Interviewer: The target is Cys-tRNA(Pro)/Cys-tRNA(Cys) deacylase: MKKTNAMRILDSKKIAYDEIEYDTSKGISGVDVAISTGENPANVYKTLVTYSKDKEYFVFVVPVGCELDLKKAANVAKTKKIDMLPQKELLNLTGYVHGGCSPIGMKKLFKTFIDISAKGKEYIFVSGGKVGLQVKINPDDILKVTNVKYEDIVK

The starting minibinder is: GLSDEELAEAEKEFLEKVKKKGWKFHTPRALKRYLRAMIRIYYGDDNGELTEEDLEEELYDYI

In silico complex, binder last:
């Protein structure tokens, strides 16, 4: 299997993770991925990329069954208003495609917030950086490889 | 596709599986989204009801 940028970074830091491949034929939304892997959806997290009026970018990692609260998100990002990044801009900004966006190994280091629900968990599942791939990883280890904080960011 | 009664029965069946696994969901809405996705995947795309709100969220889902 060809290593993604996320996996290369994890390997270089000697961070333990498991690779989980899943069937994409029925959809690639976060909930679809949780169903395809058979994992508890509360442990499966999606990566959402946002921007402010001043063209600052912020990354939010939330449970796949939850909704990002844009007011909470703007508050923790210390900006007035945040909007979701248009899907067509994702690849150029992050280096990842829709359905394969990992919080690890983006082209640039963005301020990243993981929902507080992940704090204290032994592991969570996030995209491994390509469609059809997740990594099972201790969420504290994500703190070691990106600019991330735990915050209360879901509705 | 499935009738309203068949959809309700399918939702109840999947809910029982979730309860048997002991899974907890953040909100009732998160549970509803999961059950609806299960129905769509197991019974076909024409059997899951999608609201306008769900479609908007799906557009911004980057997992």
């Amino acid at each position: 299997m060809k290593k993604t940028n996320a996996m290369r970074i994890l390997d270089s830091k000697k961070i333990a993770y498991d690779e989980i491949e899943y069937d994409t034929s029925k959809g690639i939304s976060g909930v679809d991925v949780a169903i395809s892997t058979g994992e508890n959806p509360a442990n499966v997290y999606k990566t959402l990329v946002t921007y402010s009026k001043d063209k600052e970018y912020f990354v939010f990692v939330v449970p796949v069954g939850c909704e990002l609260d844009l007011k909470k998100a703007a508050n923790v990002a210390k900006t007035k208003k945040i909007d979701m990044l248009p899907q067509k801009e994702l690849l150029n900004l992050t280096g990842y495609v829709h359905g394969g966006c990992s919080p690890i190994g983006m082209k640039k280091l963005f301020k990243t917030f993981i929902d507080i629900s992940a704090k204290g968990k032994e592991y969570i599942f996030v995209s491994g950086g390509k469609v059809g791939l997740q990594v099972k990883i201790n969420p504290d280890d994500i703190l070691k490889v990106t600019n991330v904080k735990y915050e209360d960011i879901v509705k | 596709g499935l009738s309203d009664e068949e959809l309700a029965e399918a939702e109840k069946e999947f809910l029982e599986k979730v309860k048997k696994k002991g899974w907890k969901f953040h909100t009732p809405r998160a549970l509803k989204r999961y059950l609806r996705a299960m129905i769509r995947i197991y019974y076909g795309d024409d059997n899951g009801e999608l609201t306008e709100e769900d479609l908007e969220e799906e557009l911004y889902d980057y997992i």

Designer: All structures and outcomes here are computed predictions, untested by experiment.

Interviewer: Does the first trial, p.Arg33Trp + p.Tyr62Val + p.Ile63Leu in the binder, improve binding?

Designer: No, predicted binding declines. Binder Arg33 originally sits near the like-charged target Lys46, while the tail grazes target His98. The variant cannot be placed reliably, so the cause is unclear.

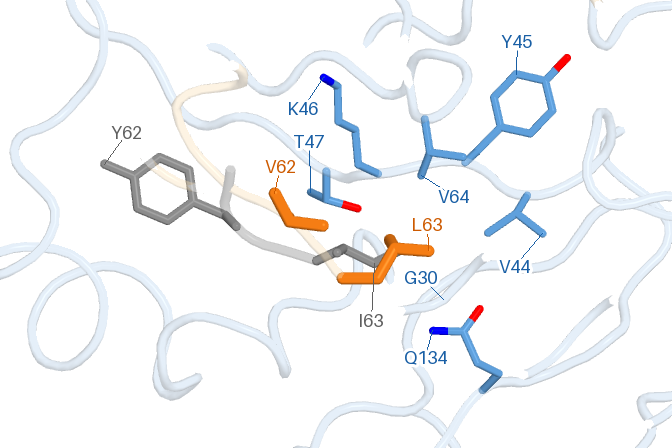
Binder p.Ile63Leu + p.Tyr62Val, with old side chains gray, new ones orange and target residues, including Lys46 and Thr47, blue. Dashes in these pictures mark polar contacts in a single prediction; the description keeps to bonds found in a majority of the models.

Interviewer: What's the outcome of p.Ile41His + p.Gly48Val + p.Leu59Tyr + p.Ile63Val?

Designer: A predicted improvement, making this the best design so far. The binder's terminal Val63 settles against target Gly30 and Lys46, where isoleucine has only glancing contacts elsewhere. Binder His41 keeps target Lys26 and Ile35, Tyr59 brushes target Gln87, and Val48 makes no lasting contact. No single substitution can take the credit.

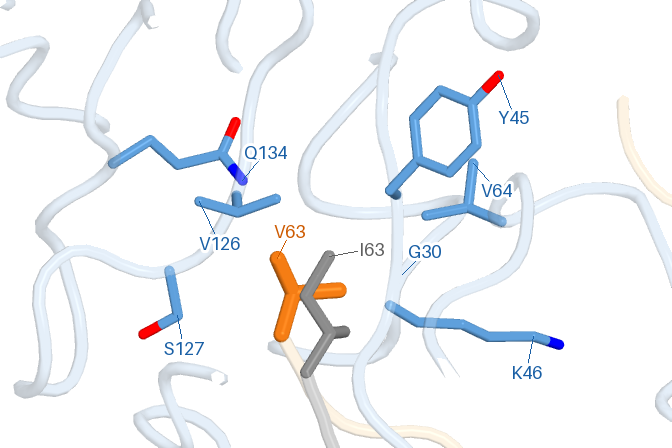
Binder p.Ile63Val with target Gly30, Tyr45 and Lys46.

Interviewer: Does p.Ala37His + p.His41Glu + p.Asp61Trp gain or lose affinity?

Designer: It loses a great deal of predicted affinity. Beforehand, binder Ala37 meets target Val31, His41 meets target Ile35, and Asp61 forms a salt bridge with target Lys46. Added bulk may disrupt that fit, but no dependable pose emerges.

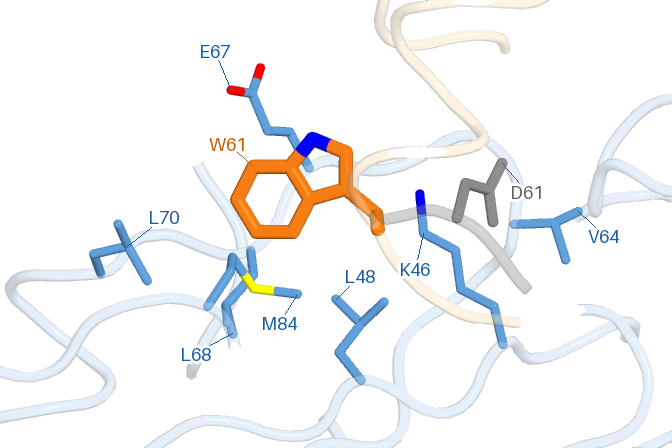
Binder p.Asp61Trp with target Lys46, Leu48 and Met84.

Interviewer: Is p.His41Ser an upgrade?

Designer: No, a predicted downgrade. In the binder's second helix, histidine rests against target Lys26 and Ile35. Serine offers only a backbone hydrogen bond to that lysine, and is probably too short to replace the packing.

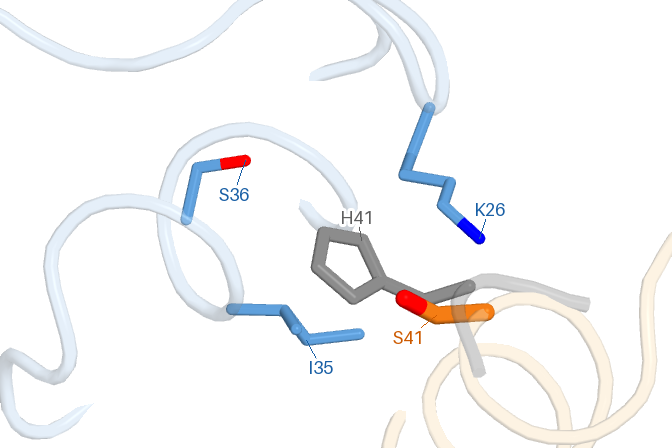
Binder p.His41Ser with target Lys26, Ile35 and Ser36.

Interviewer: Does p.Arg33Met + p.Arg40Lys + p.Tyr59His + p.Tyr62Glu improve on the best design so far?

Designer: No, modelled binding declines. Replacing binder Arg33 removes a salt bridge to target Glu67 and a hydrogen bond to target Gly65. Binder Glu62 gives up tyrosine's packing around target Leu48 and His98, and the new lysine and histidine find no steady partners.

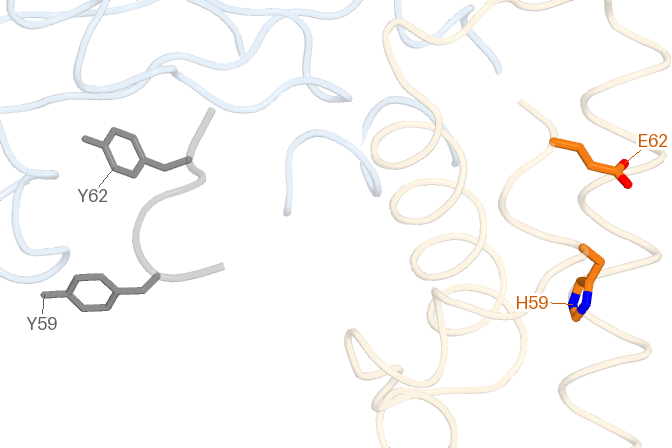
Binder p.Tyr62Glu + p.Tyr59His, with the old binder overlaid on the new pose.

Interviewer: What's the outcome of p.Ala37Ile?

Designer: A large predicted reduction. Binder Ala37, in the second helix, lies against target Val31. I infer that there is room for a methyl group but not a branched side chain, though the variant's placement is uncertain.

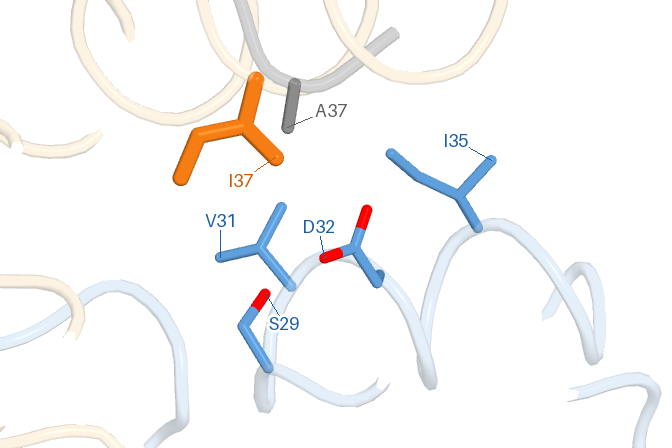
Binder p.Ala37Ile with target Val31, Asp32 and Ile35.

Interviewer: Tell me whether p.Trp23Tyr + p.His26Ser + p.Tyr62Trp gains or loses affinity.

Designer: Neither; predicted affinity is about the same, so these are not kept. Binder Tyr23 retains target Asn40 and Pro41, and Ser26 adds hydrogen bonds to the target backbone at Gly65 and Glu67. Binder Trp62 loses the backbone bond with target Thr47 and shifts toward target Ile28, so gains and losses may cancel.

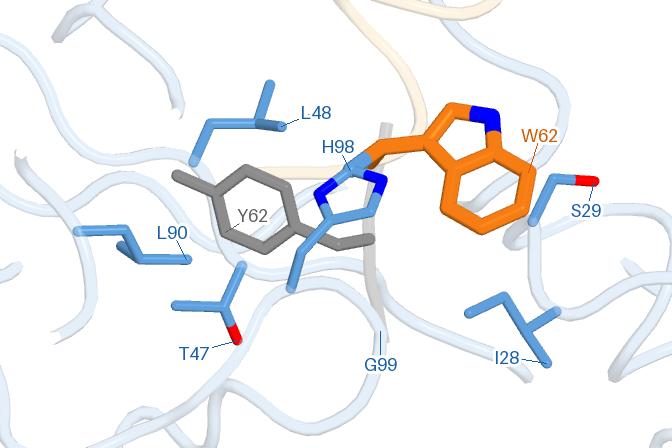
Binder p.Tyr62Trp with target Ile28, Thr47 and His98.

Interviewer: Is p.Trp23Tyr + p.His26Ser + p.Ala30Met an upgrade?

Designer: Yes, a predicted upgrade, and all three carry forward. Binder Tyr23 and Ser26 behave as in the previous trial. Where alanine only grazes target Gly65, the long, flexible Met30 extends from the binder's second helix along target Gly65, Cys66 and Glu67. That plausibly helps, although the two trials also differ at binder position 62.

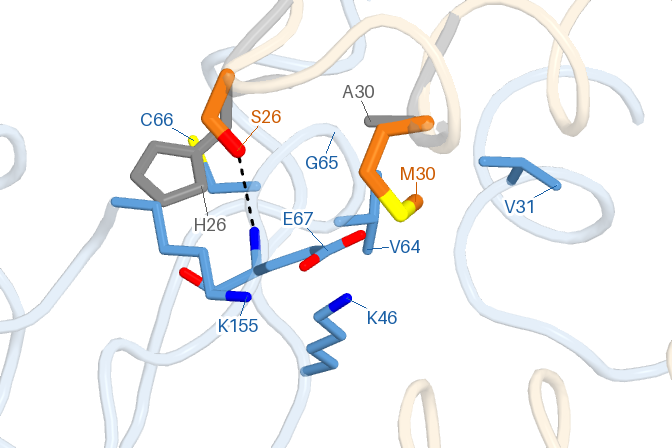
Binder p.His26Ser + p.Ala30Met with target Gly65, Cys66 and Glu67, the old binder overlaid on the new pose.

Interviewer: Does p.Asp46Glu + p.Glu58Asp + p.Tyr62Ala improve binding?

Designer: No, computed binding is on a par, and the design stays unchanged. Binder position 46 remains off the interface, while Asp58 avoids glutamate's proximity to the like-charged target Asp32. Binder Ala62 rests on target His98, suggesting that tyrosine's now faint contacts are dispensable.

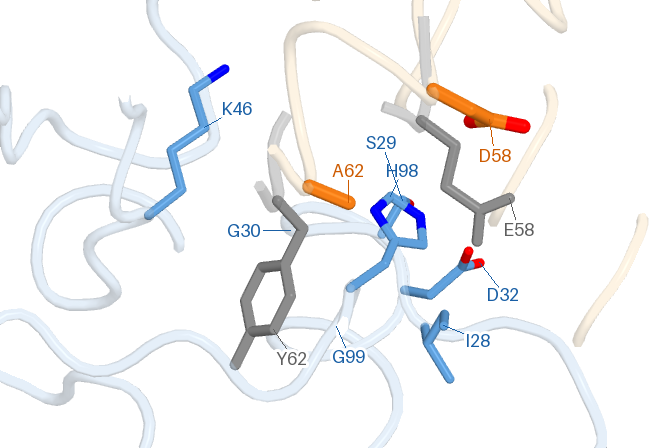
Binder p.Tyr62Ala + p.Glu58Asp with target Ser29, Asp32 and His98.

Interviewer: What comes of p.Arg33Pro + p.Arg40His + p.His41Arg + p.Asp61Ile?

Designer: A steep reduction in predicted binding, with no reliable pose. The substitutions replace binder Arg40 and His41, both partners of target Asp32, and binder Asp61, the partner of target Lys46. Proline may also distort the second helix, but these effects cannot be separated.

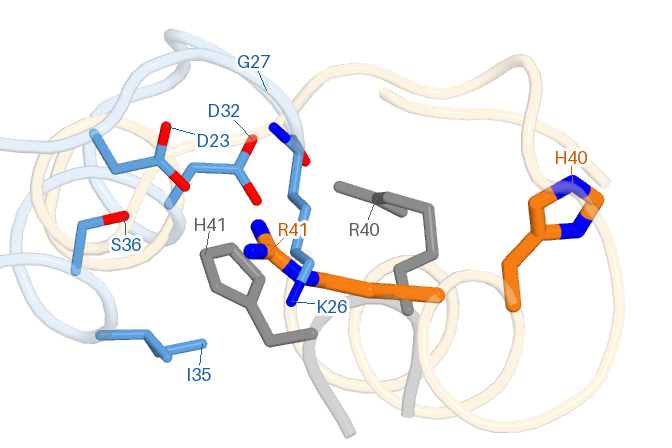
Binder p.His41Arg + p.Arg40His with target Lys26, Asp32 and Ile35, the variant overlaid on the earlier pose.

Interviewer: Does p.Val48Tyr gain or lose affinity?

Designer: Neither; expected affinity is essentially unchanged, and valine stays. Neither side chain engages the target from this binder loop, although binder Arg40 gains a hydrogen bond to the backbone of target Lys26.

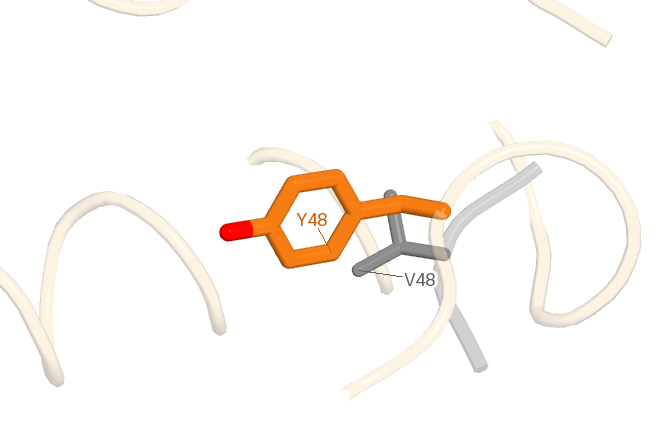
A close-up of binder p.Val48Tyr.

Interviewer: Is p.Tyr62Pro an upgrade?

Designer: No, more of a predicted sidegrade, so it is not adopted here. Proline trades tyrosine's light contacts for packing against target Leu48 and a backbone hydrogen bond with target Thr47. The binder's tail apparently needs no aromatic ring here.

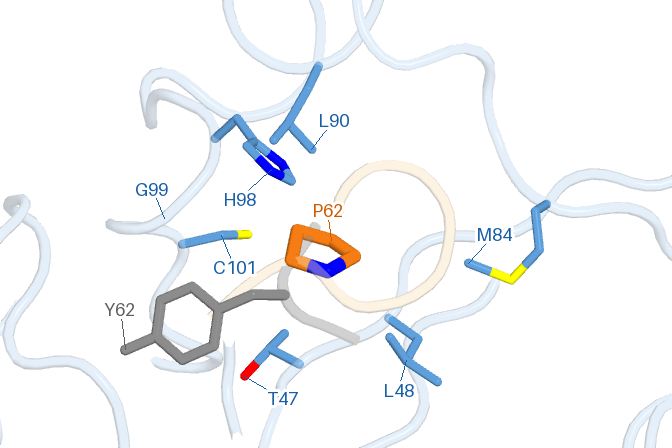
Binder p.Tyr62Pro with target Thr47, Leu48 and His98.

Interviewer: Does p.Phe25Glu + p.Tyr34Val + p.Ala37His + p.Val63Ile bind better than the best design so far?

Designer: No, predicted binding declines sharply, and the new contacts are unresolved. Binder Phe25 and Tyr34 normally cover target Pro41, with the tyrosine also reaching target Val31 and Ile35. Stripping rings from that hydrophobic patch could hurt, as could enlarging binder Ala37.

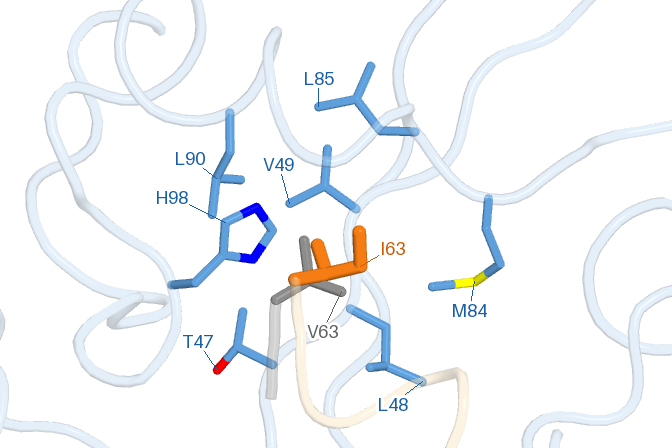
Binder p.Val63Ile with target Thr47, Leu48 and Leu90.

Interviewer: What's the outcome of p.Tyr23His?

Designer: A predicted reduction. Both rings reach from a binder loop to target Asn40 and Pro41, so the contacts do not explain the difference.

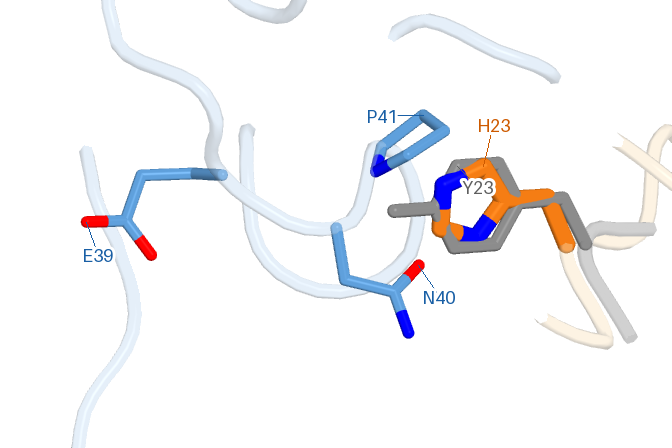
Binder p.Tyr23His with target Glu39, Asn40 and Pro41.

Interviewer: Does p.Met30Glu + p.Tyr59Arg + p.Tyr62Phe gain or lose affinity?

Designer: It loses heavily in modelled affinity and has no trustworthy pose. Glutamate in place of binder Met30 could repel target Glu67. Binder Tyr59, in the third helix, is also removed from its place along target Leu85, Pro86 and Gln87, where it hydrogen bonds to the backbone.

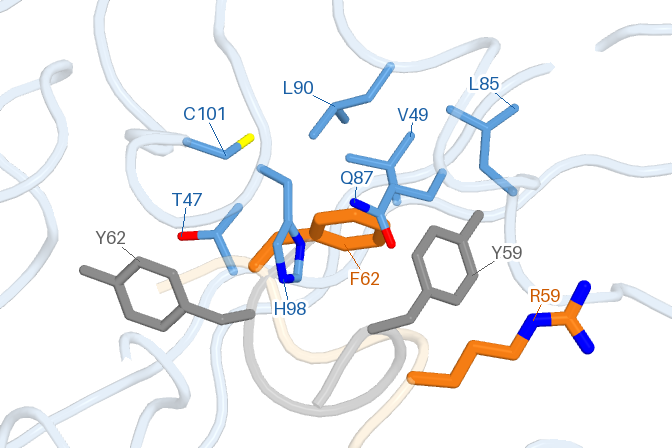
Binder p.Tyr62Phe + p.Tyr59Arg with target Leu85, Gln87 and His98.

Interviewer: Is p.Asp45Val + p.Asp61Asn + p.Tyr62Pro an upgrade?

Designer: Yes, a predicted upgrade, and now the best design so far. Binder Val45 leans on target Lys26, which aspartate only skims. Binder Asn61 exchanges the salt bridge to target Lys46 for contact with target Leu48, and Pro62 meets target Leu90. Since proline alone changes little, the other substitutions or the combination probably matter.

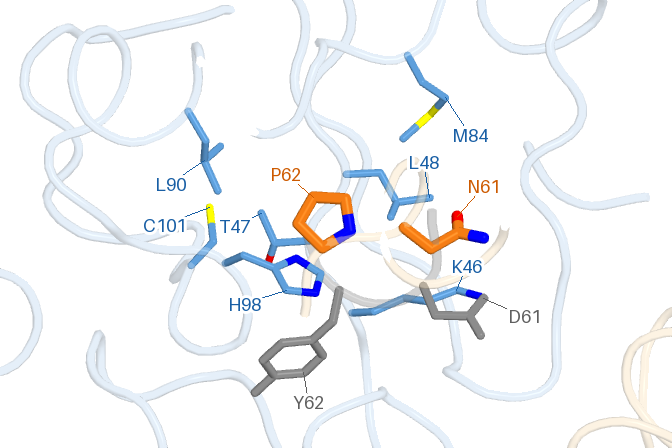
Binder p.Tyr62Pro + p.Asp61Asn with target Lys46, Leu48 and Leu90.

Interviewer: Does p.Met30Ala + p.Tyr59Glu + p.Asn61Asp + p.Val63Ile improve binding?

Designer: No, predicted binding declines. Binder Asp61 restores the salt bridge, and Ile63 keeps valine's backbone bonds. However, binder Ala30 only brushes target Gly65 and Glu67, and Glu59 scarcely reaches target Gln87. Losing the methionine and tyrosine packing is a plausible cause.

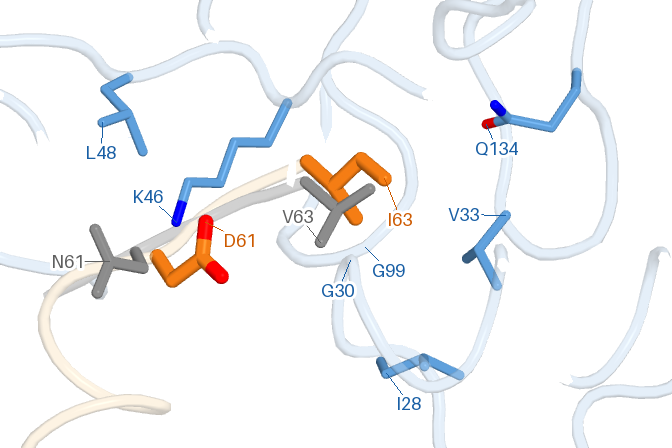
Binder p.Val63Ile + p.Asn61Asp with target Val33, Lys46 and Gly99.

Interviewer: What's the outcome of p.Ser26Leu + p.Met30Tyr + p.Ala37Trp + p.His41Lys?

Designer: A large predicted reduction, with no settled placement. The side chains of binder Ser26 and His41, which hydrogen bond to target Glu67 and Asp32 respectively, are gone, as is the flexible methionine. Tryptophan probably also crowds target Val31, as inferred for isoleucine.

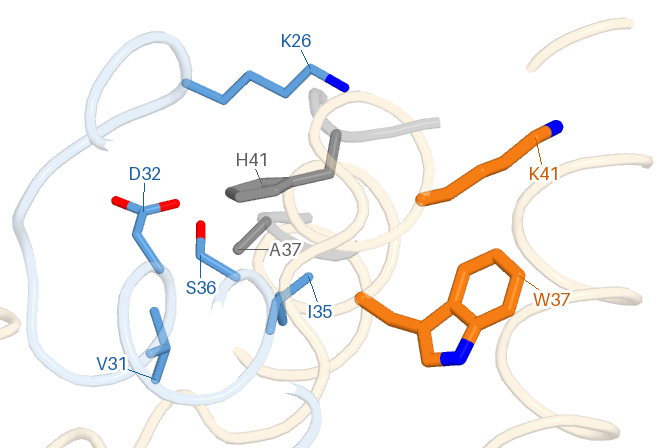
Binder p.His41Lys + p.Ala37Trp with target Val31, Asp32 and Ile35, the variant overlaid on the earlier pose.

Interviewer: Tell me whether p.Lys24Val gains or loses affinity.

Designer: It gains predicted affinity and is kept. Neither residue in this binder loop contacts the target steadily, so the effect is presumably indirect. Binder Glu58 gains packing with target Ile28, and binder Tyr59 and Asn61 gain hydrogen bonds to the target backbone, while some packing is lost, including binder Ala37 against target Val31.

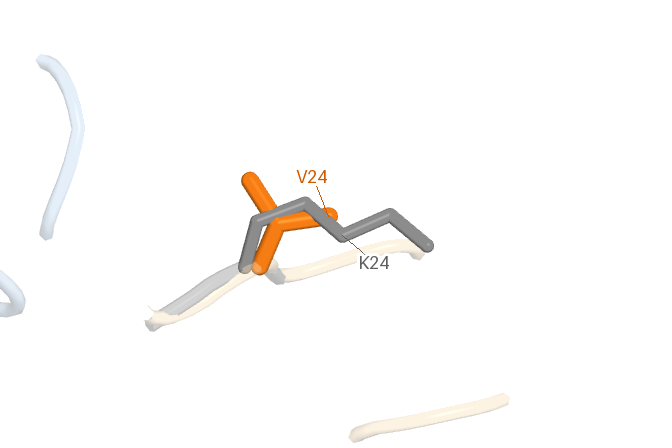
A close-up of binder p.Lys24Val.

Interviewer: Which design is best overall?

Designer: That one, predicted to bind far better than the start, with a confidently modelled interface: GLSDEELAEAEKEFLEKVKKKGYVFSTPRMLKRYLRAMIRHYYGVDNVELTEEDLEEEYYNPV

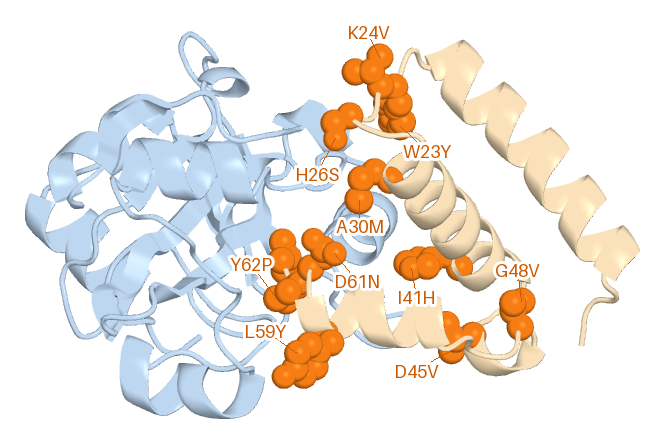
The final complex, with the target pale blue, the binder pale orange and side chains that differ from the start as orange spheres.

Interviewer: What does this target want from a binder?

Designer: The predictions favor aromatic and hydrophobic cover for target Val31, Ile35 and Pro41, supplied by binder Tyr23, Phe25, Tyr34 and Met38, with a small alanine at position 37. Along target Gly65 to Glu67, they favor binder Ser26 for hydrogen bonds, Met30 for packing and Arg29 for a salt bridge. Binder His41 combines packing and hydrogen bonding at target Lys26 and Asp32, with Val45 against the same lysine, and binder Tyr59 reaches target Gln87. The binder's tail of Asn61, Pro62 and Val63 packs closely and bonds to the target backbone, needing neither a salt bridge nor an aromatic ring. Valine is also favored at binder position 24, outside the interface.

The predictions argue against enlarging binder Ala37, shortening His41 to serine or putting histidine at position 23. Less certainly, because those substitutions come in groups, they discourage replacing binder Arg33 or putting charged side chains in place of Phe25, Met30 or Tyr59.